Editing a nanobody against an E. coli GGDEF domain

The target is a GGDEF domain-containing protein from Escherichia coli, a member of a family known for making the bacterial messenger cyclic di-GMP. The site is a largely helical stretch of its surface, together with a neighbouring strand end and loop. The binder is a nanobody of 112 residues, numbered sequentially along its chain rather than by an antibody scheme. All structures and binding effects here are computed, not measured, and may be mistaken.

The target sequence: MSENNGFCVFDIDGFKKINDSLGHLFGDEVLVRVVCLIKSSLPEESGNIYRLGGDEFAIIYRKSKACDLIEILNKVVSFNVGGLECSCSIGVSNSKECNYDNVKMKLLADERLYKSKEKGKKQITIS

The starting nanobody: EVQLVESGGGLVQAGGSLRLSCVASGINISGHLTAWYRQPPGNERDWVATIKGGKTGYADSVKGRFTVSRDNAKNTLYLQMNSLEPEDTATYYCWDLEYAIWGQGTLVTVSS

Backbone model:
Amino acid sequence: MSENNGFCVFDIDGFKKINDSLGHLFGDEVLVRVVCLIKSSLPEESGNIYRLGGDEFAIIYRKSKACDLIEILNKVVSFNVGGLECSCSIGVSNSKECNYDNVKMKLLADERLYKSKEKGKKQITIS
Amino acid sequence: EVQLVESGGGLVQAGGSLRLSCVASGINISGHLTAWYRQPPGNERDWVATIKGGKTGYADSVKGRFTVSRDNAKNTLYLQMNSLEPEDTATYYCWDLEYAIWGQGTLVTVSS
Repeated sequence: MSENNGFCVFDIDGFKKINDSLGHLFGDEVLVRVVCLIKSSLPEESGNIYRLGGDEFAIIYRKSKACDLIEILNKVVSFNVGGLECSCSIGVSNSKECNYDNVKMKLLADERLYKSKEKGKKQITIS
Repeated sequence: EVQLVESGGGLVQAGGSLRLSCVASGINISGHLTAWYRQPPGNERDWVATIKGGKTGYADSVKGRFTVSRDNAKNTLYLQMNSLEPEDTATYYCWDLEYAIWGQGTLVTVSS
């Protein structure tokens, strides 16, 4: 019996504009805040957050119940850094829906990330 | 009470220099990300310079002319402004990220 792992990719909405208009030091604080929000809620044995580059992140969640992962992800859908409201667009997939194919999981999560951006950003697409 | 209080603004001729101070009281700003912003008359507040842990960053429009620094013993943020231009005319505000607070502002007027 195979475990149903969760996978998500996400990025910070308007991150280039944040850096361009508020400086890279502030942009770095936004990145730190995202990691802190996820790590404070993600049990160490359940998964990890990875920075893919720039403002892009992935989470691998081994004991995925969709509601648990979604609750964690909602902490970065909308968040505040020093009075500035920030948001992420997020795409989620799981191993069961992808027939336990890691390449398909990444592709589907990427597709759903794009859908979140298309629908106006600041949201999660899981189906 | 937590406050940031700017001072050092005034009237200066183009090409001149001015040093702004921002004194923090009720908090210790050592290690904080702190910044200077400015609001030209009738315009939005624009980022100028940031300092955290010895690292600094500057808006392109002021790079090479302005220097941000901090004296932790005096709990004070500084902005040294050189080669001032009329376009630098604005109310200058200091800001602390950790407490999300602004100062009241100090007006700088650069005359041609």

In the starting model, the nanobody's framework residues Y37 and W47 cover target L22, with W47 also meeting S21 and G23. From CDR1, L33 lies against target L25 and E29. In CDR2, T50 and K55 touch target L25, while K52 forms a salt bridge with E29. CDR3 brings W95, L97 and A100 to the patch made by target F26, E29 and G82.

Each mutant is made from the best design so far, called the reference, and compared with it. Edits always refer to the nanobody.

The first mutant is L97M, in CDR3, where the leucine rests against target F26 and E29. It is predicted to bind better. The methionine keeps both neighbours and also reaches target V81. Methionine is hydrophobic like leucine, but longer and unbranched, which probably lets it follow this surface more closely. L97M is carried forward in the new reference.

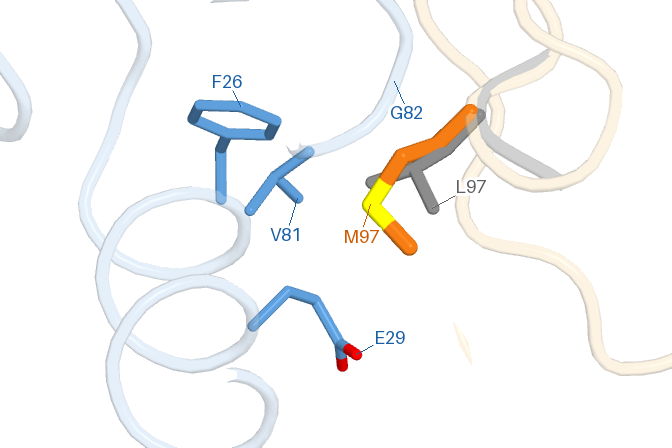
L97M beside target F26, E29, V81 and G82, with the old side chain in gray, the new one in orange and target residues in blue. Each close-up shows one of several predicted models, with close polar atoms joined by dashes; some don't hold up in repeat predictions, and the text doesn't count them.

K52Q changes the CDR2 lysine that lies against target E29 and pairs with its charge. Computed binding goes down sharply, and the model no longer settles on a reliable placement for the nanobody. Glutamine can make hydrogen bonds, but it is shorter and neutral, so losing the salt bridge is the likely cause.

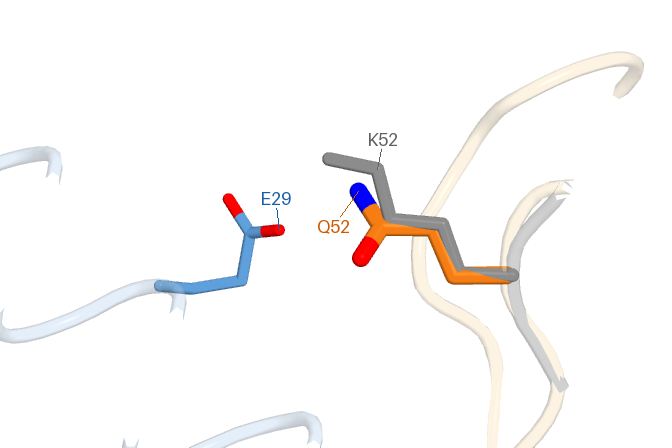
K52Q, overlaid on the reference pose, with target E29.

K55Y replaces another CDR2 lysine, this one in contact with target L25. The mutant comes out far behind in the prediction, with no dependable complex to inspect. An aromatic ring can be a good partner for leucine, but here a broad, stiff side chain may be harder to accommodate than a flexible one.

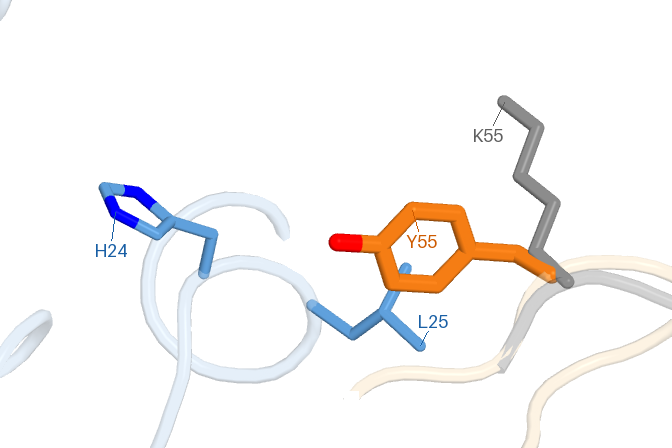
K55Y, overlaid on the reference pose, near target H24 and L25.

Next comes S30A/M97P/A100R. S30, in CDR1, has no consistent contact with the target, M97 touches target F26, E29 and V81, and A100 in CDR3 sits against G82. The result is a large predicted loss, and the binding geometry becomes uncertain. Proline removes methionine's reach and constrains the backbone, while arginine needs far more room than alanine. Either could matter, but the edits cannot be judged separately.

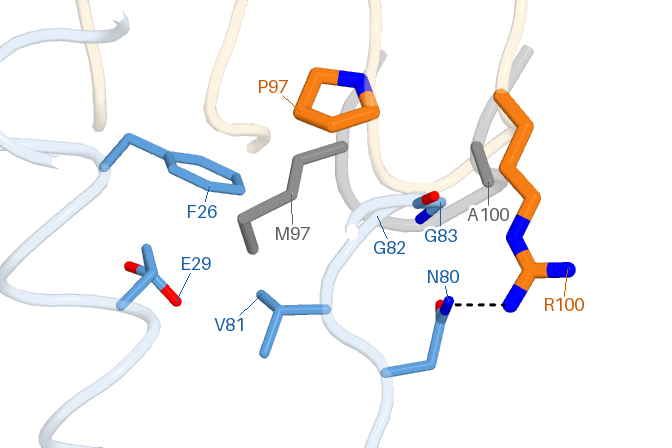
M97P and A100R with target F26, E29 and the stretch from N80 to G83.

M97F exchanges the methionine lying across target F26, E29 and V81 for an aromatic residue. The modelled interaction gets much weaker, and no trustworthy arrangement emerges. Both side chains are hydrophobic, so shape is the more likely problem: a flat ring cannot bend along the surface as methionine can.

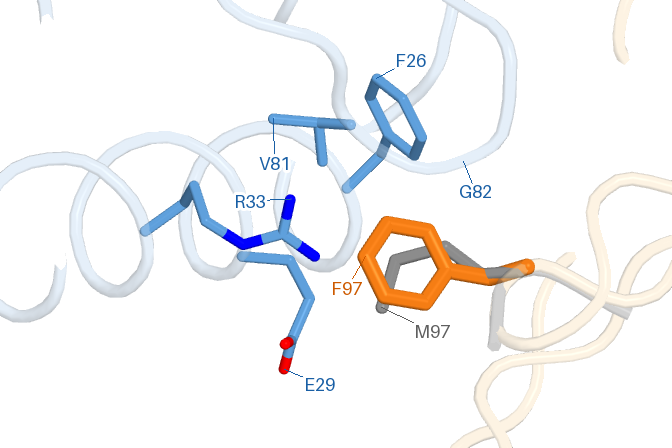
M97F with target F26, E29, R33, V81 and G82.

M97V puts a smaller hydrophobic residue at the same spot beside target F26, E29 and V81. This mutant is predicted to bind much worse. Valine touches only F26, and although nanobody L33 picks up a contact with that ring, K52 loses its close packing against target E29. Valine seems too short to span the patch. Together with phenylalanine, it suggests that position 97 needs both reach and flexibility.

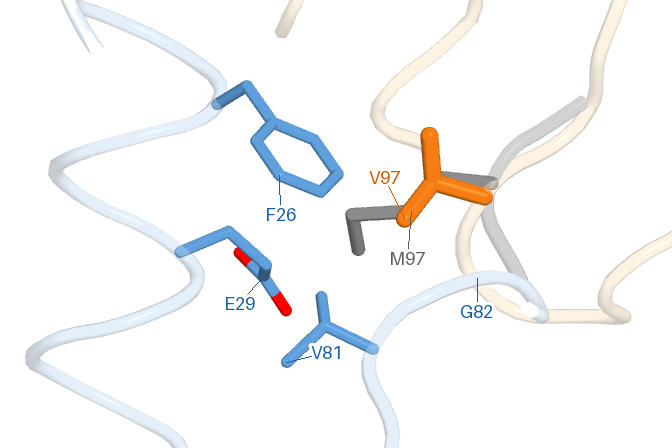
M97V with target F26, E29, V81 and G82.

L33Y/G57L/M97Y enlarges a residue in each CDR. L33 contacts target L25 and E29, G57 only grazes L25, and M97 meets F26, E29 and V81. Computed binding falls a long way, and the model cannot place the nanobody with confidence. Crowding is plausible, and a ring at 97 has already fared poorly alone, but this mutant does not show which edit is responsible.

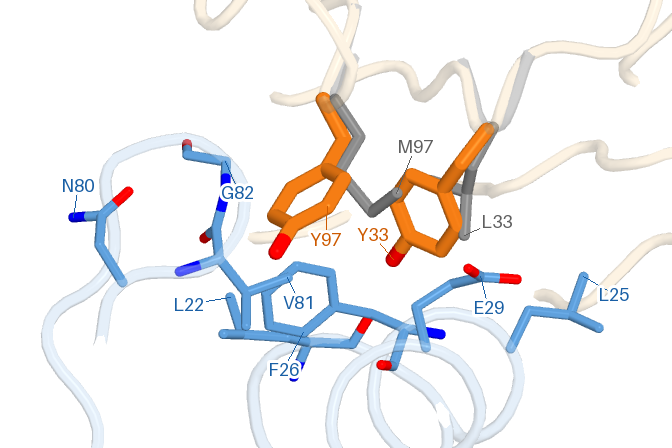
M97Y and L33Y, overlaid on the reference pose, with target residues including L25, F26, E29 and V81.

T56R alters a CDR2 threonine that just brushes target L25. Predicted binding is essentially unchanged. The arginine has the same marginal contact, which suggests that this side chain points mostly away from the interface, where extra length and charge do little. The reference keeps T56.

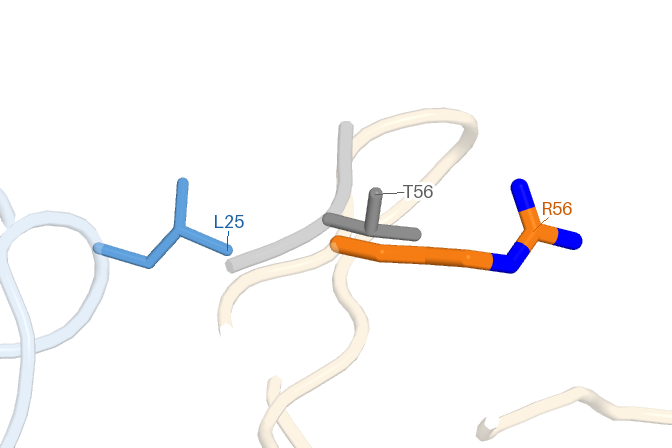
T56R near target L25.

L33A trims the CDR1 leucine that rests on target L25 and E29. The prediction puts this mutant far behind, and its position on the target is unresolved. Alanine offers just a methyl group, so the edit probably leaves a gap where leucine supplied hydrophobic contact.

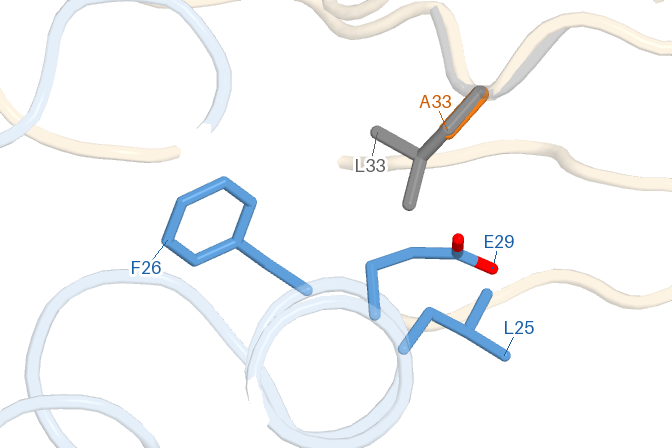
L33A, overlaid on the reference pose, with target L25, F26 and E29.

K55S/G57E/W95Y combines edits in CDR2 and CDR3. K55 contacts target L25, G57 hardly reaches that same leucine, and W95 lies against F26 and G82. The modelled interaction gets stronger. S55 still touches L25, while E57 now fits against target G23, H24 and L25, forming hydrogen bonds to the backbone of H24 and L25 and to the histidine itself. Y95 keeps the F26 contact and hydrogen bonds to the backbone of G82. Elsewhere, nanobody L33 gains target F26 and M97 loses V81.

The glutamate's chemistry looks well suited to its spot. Target H24 and L25 lie near the start of a helix, where backbone NH groups often lack partners and welcome a carboxylate. This mutant alone cannot divide the credit among its edits, and all three go into the new reference.

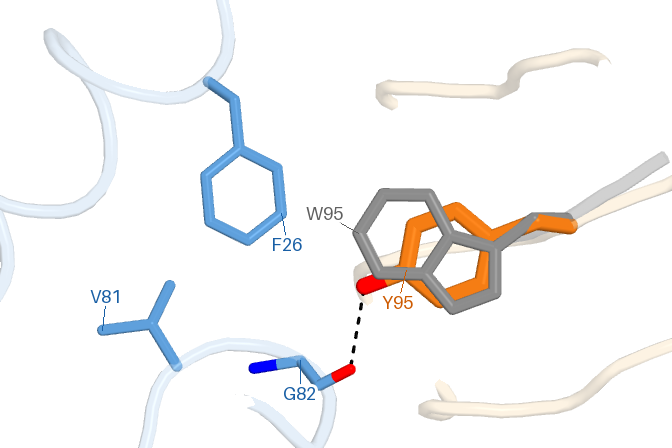
W95Y with target F26, V81 and G82.

In E57R/Y95G/M97K, the outgoing residues are the glutamate bonded to target H24 and L25, the tyrosine at F26 and G82, and the methionine on F26 and E29. The predicted loss is large, and no clear binding mode remains. Arginine cannot accept hydrogen bonds as glutamate does, glycine removes the ring, and lysine brings a charge next to F26. Any of these could contribute.

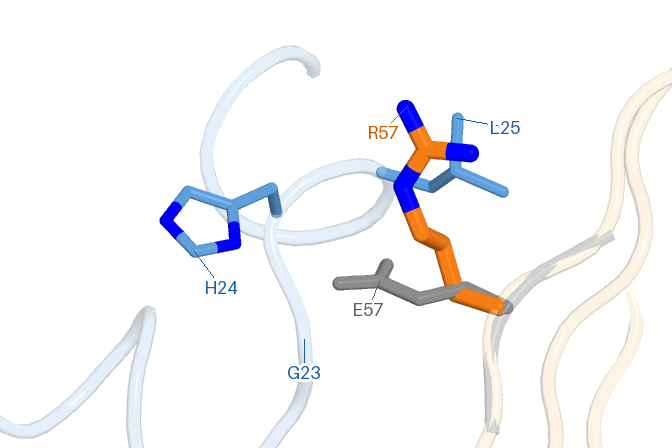
E57R, overlaid on the reference pose, with target G23, H24 and L25.

T50I makes a CDR2 residue that touches target L25 larger and more hydrophobic. Computed binding drops steeply. Isoleucine still touches L25, and the contacts do not explain the result. The extra bulk or the missing hydroxyl may matter, but that is a guess.

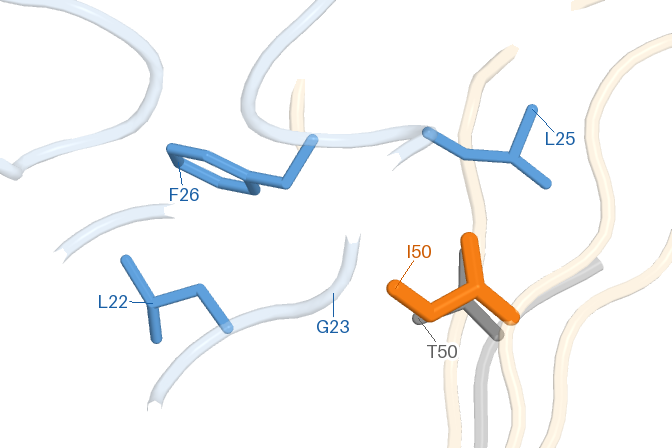
T50I with target L22, G23, L25 and F26.

S55A/Y95W/M97Y edits the serine beside target L25, the tyrosine at F26 and G82, and the methionine on F26 and E29. It comes out far behind in the prediction. A55 keeps L25, W95 contacts F26 and G82 with the backbone hydrogen bond intact, and Y97 spreads over F26, E29, V81 and G82. Meanwhile, nanobody L33 shifts from target F26 to E29, and K52 no longer lies closely against E29. The two large rings may be displacing their neighbours, though no edit is isolated. Touching more of the target evidently does not guarantee a better prediction.

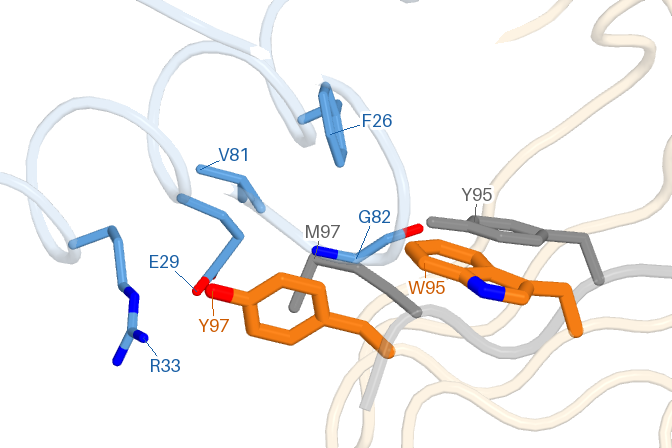
M97Y and Y95W with target F26, E29, R33, V81 and G82.

L33M/K52V/Y95G changes the leucine on target L25 and F26, the lysine paired with E29, and the tyrosine at F26 and G82. The nanobody is predicted to bind far worse and has no well-defined placement. Losing both the salt bridge and an aromatic ring could easily account for this, so little can be concluded about methionine at 33.

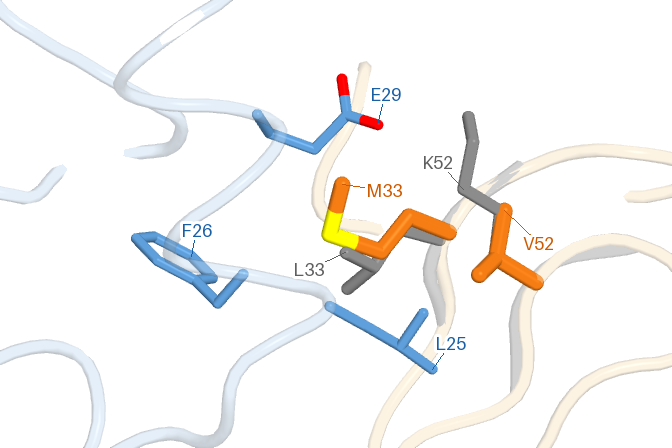
L33M and K52V, overlaid on the reference pose, with target L25, F26 and E29.

K52T/S55P/Y95F replaces the lysine that bridges to target E29, the serine against L25, and the tyrosine that touches F26 and bonds to G82. The modelled interaction weakens greatly, leaving the complex uncertain. Threonine cannot form the salt bridge, proline may distort CDR2, and phenylalanine lacks tyrosine's hydroxyl. The result fits the earlier K52Q mutant, but it does not tell us how much that hydroxyl is worth.

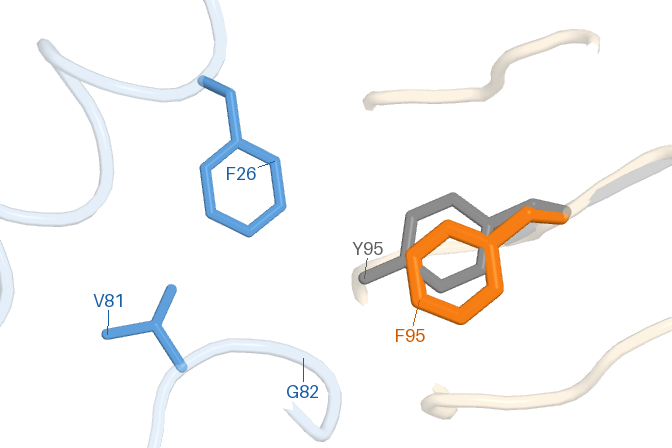
Y95F, overlaid on the reference pose, with target F26, V81 and G82.

A100Q lengthens the small CDR3 residue next to target G82. Computed binding goes down. Glutamine keeps the G82 contact, but nanobody Y95 loses its contact with target F26. The larger side chain may nudge CDR3 enough to lift the tyrosine off that ring.

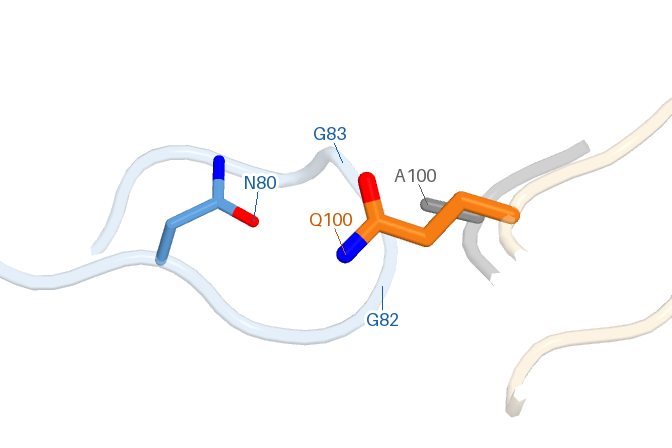
A100Q with target N80, G82 and G83.

E57G restores the starting glycine, removing the side chain that sits against target G23, H24 and L25 and hydrogen bonds to the latter two. This is a predicted loss. Glycine makes only a glancing contact with L25, and the hydrogen bonds are gone. Because S55 and Y95 stay in place, this mutant shows that the glutamate itself contributes in the model, most likely through those bonds.

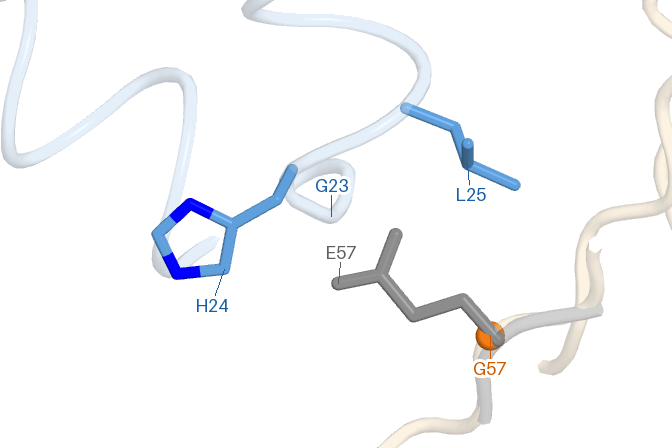
E57G with target G23, H24 and L25.

L33Y/Y95D/M97F changes three residues that all touch target F26. L33 also meets L25, Y95 bonds to G82, and M97 rests against E29. Predicted binding is much worse, without a credible docked structure. Aspartate puts a charge where a ring covered F26, and the new aromatics may crowd the interface. M97F was damaging alone in an earlier reference, but the shares here are unknown.

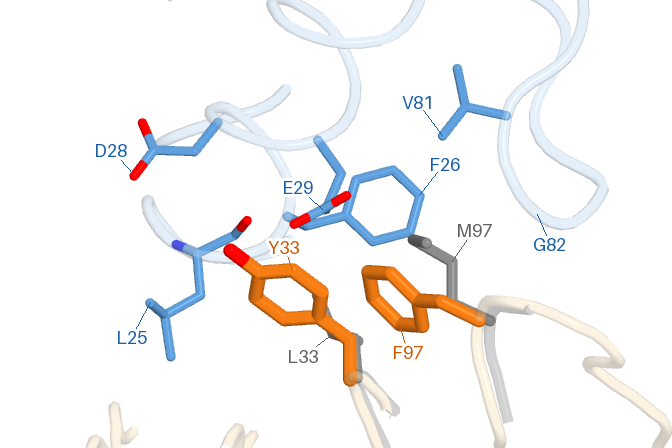
M97F and L33Y, overlaid on the reference pose, with target residues including L25, F26, E29 and V81.

S55K/E57G/M97F returns two CDR2 positions to their starting residues and adds a ring in CDR3. S55 touches target L25, E57 bonds to H24 and L25, and M97 lies on F26 and E29. The mutant falls far behind in the prediction, and the model is unsure where it sits. E57G and M97F have each lowered computed binding alone, so both probably contribute, while the effect of S55K cannot be separated.

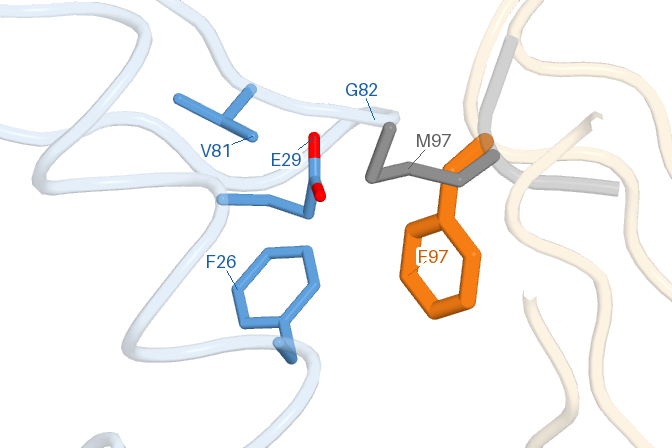
M97F with target F26, E29, V81 and G82.

The best design overall carries K55S/G57E/W95Y/L97M relative to the start. It is predicted to bind far better than the starting nanobody, and its interface is modelled with confidence.

The final sequence: EVQLVESGGGLVQAGGSLRLSCVASGINISGHLTAWYRQPPGNERDWVATIKGGSTEYADSVKGRFTVSRDNAKNTLYLQMNSLEPEDTATYYCYDMEYAIWGQGTLVTVSS

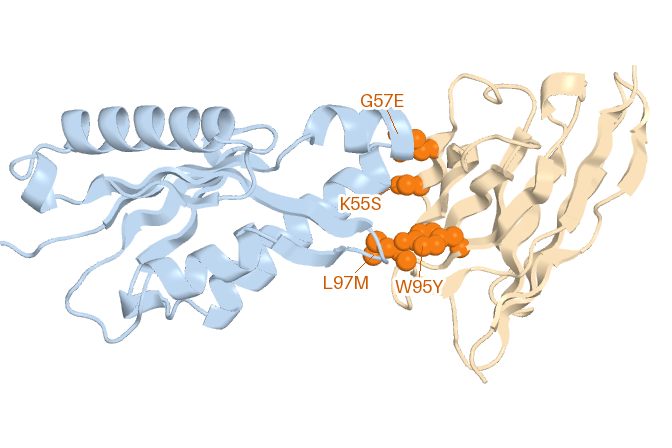
The whole final complex, with the target in pale blue, the nanobody in pale orange and the side chains that differ from the start as orange spheres.

For this target, the predictions favor hydrophobic cover for L25 and F26, with well-placed polar partners on either side. On the nanobody, that means a lysine at 52 to pair with target E29 and a glutamate at 57 to hydrogen bond with target H24 and the nearby backbone. Between them, leucine at 33 covers target L25 and F26, and threonine at 50 meets L25. Framework Y37 and W47 cover target L22 in both the starting and final models, though neither was varied.

In CDR3, the predictions favor a long, flexible methionine at 97 against target F26 and E29, an aromatic at 95, and a small alanine at 100 beside target G82. Tyrosine at 95 and serine at 55 belong to the best combination, but their separate contributions are unknown. Position 56 accepts arginine with little predicted effect.

The changes to avoid, by these predictions, are removing the charge at 52 or the glutamate at 57, shrinking 33 to alanine, and putting a ring or a short branched residue at 97. Added bulk also fares poorly as isoleucine at 50, tyrosine at 55 or glutamine at 100. The modelled site appears to reward side chains that fit closely, and extra size or hydrophobicity alone does not improve predicted binding.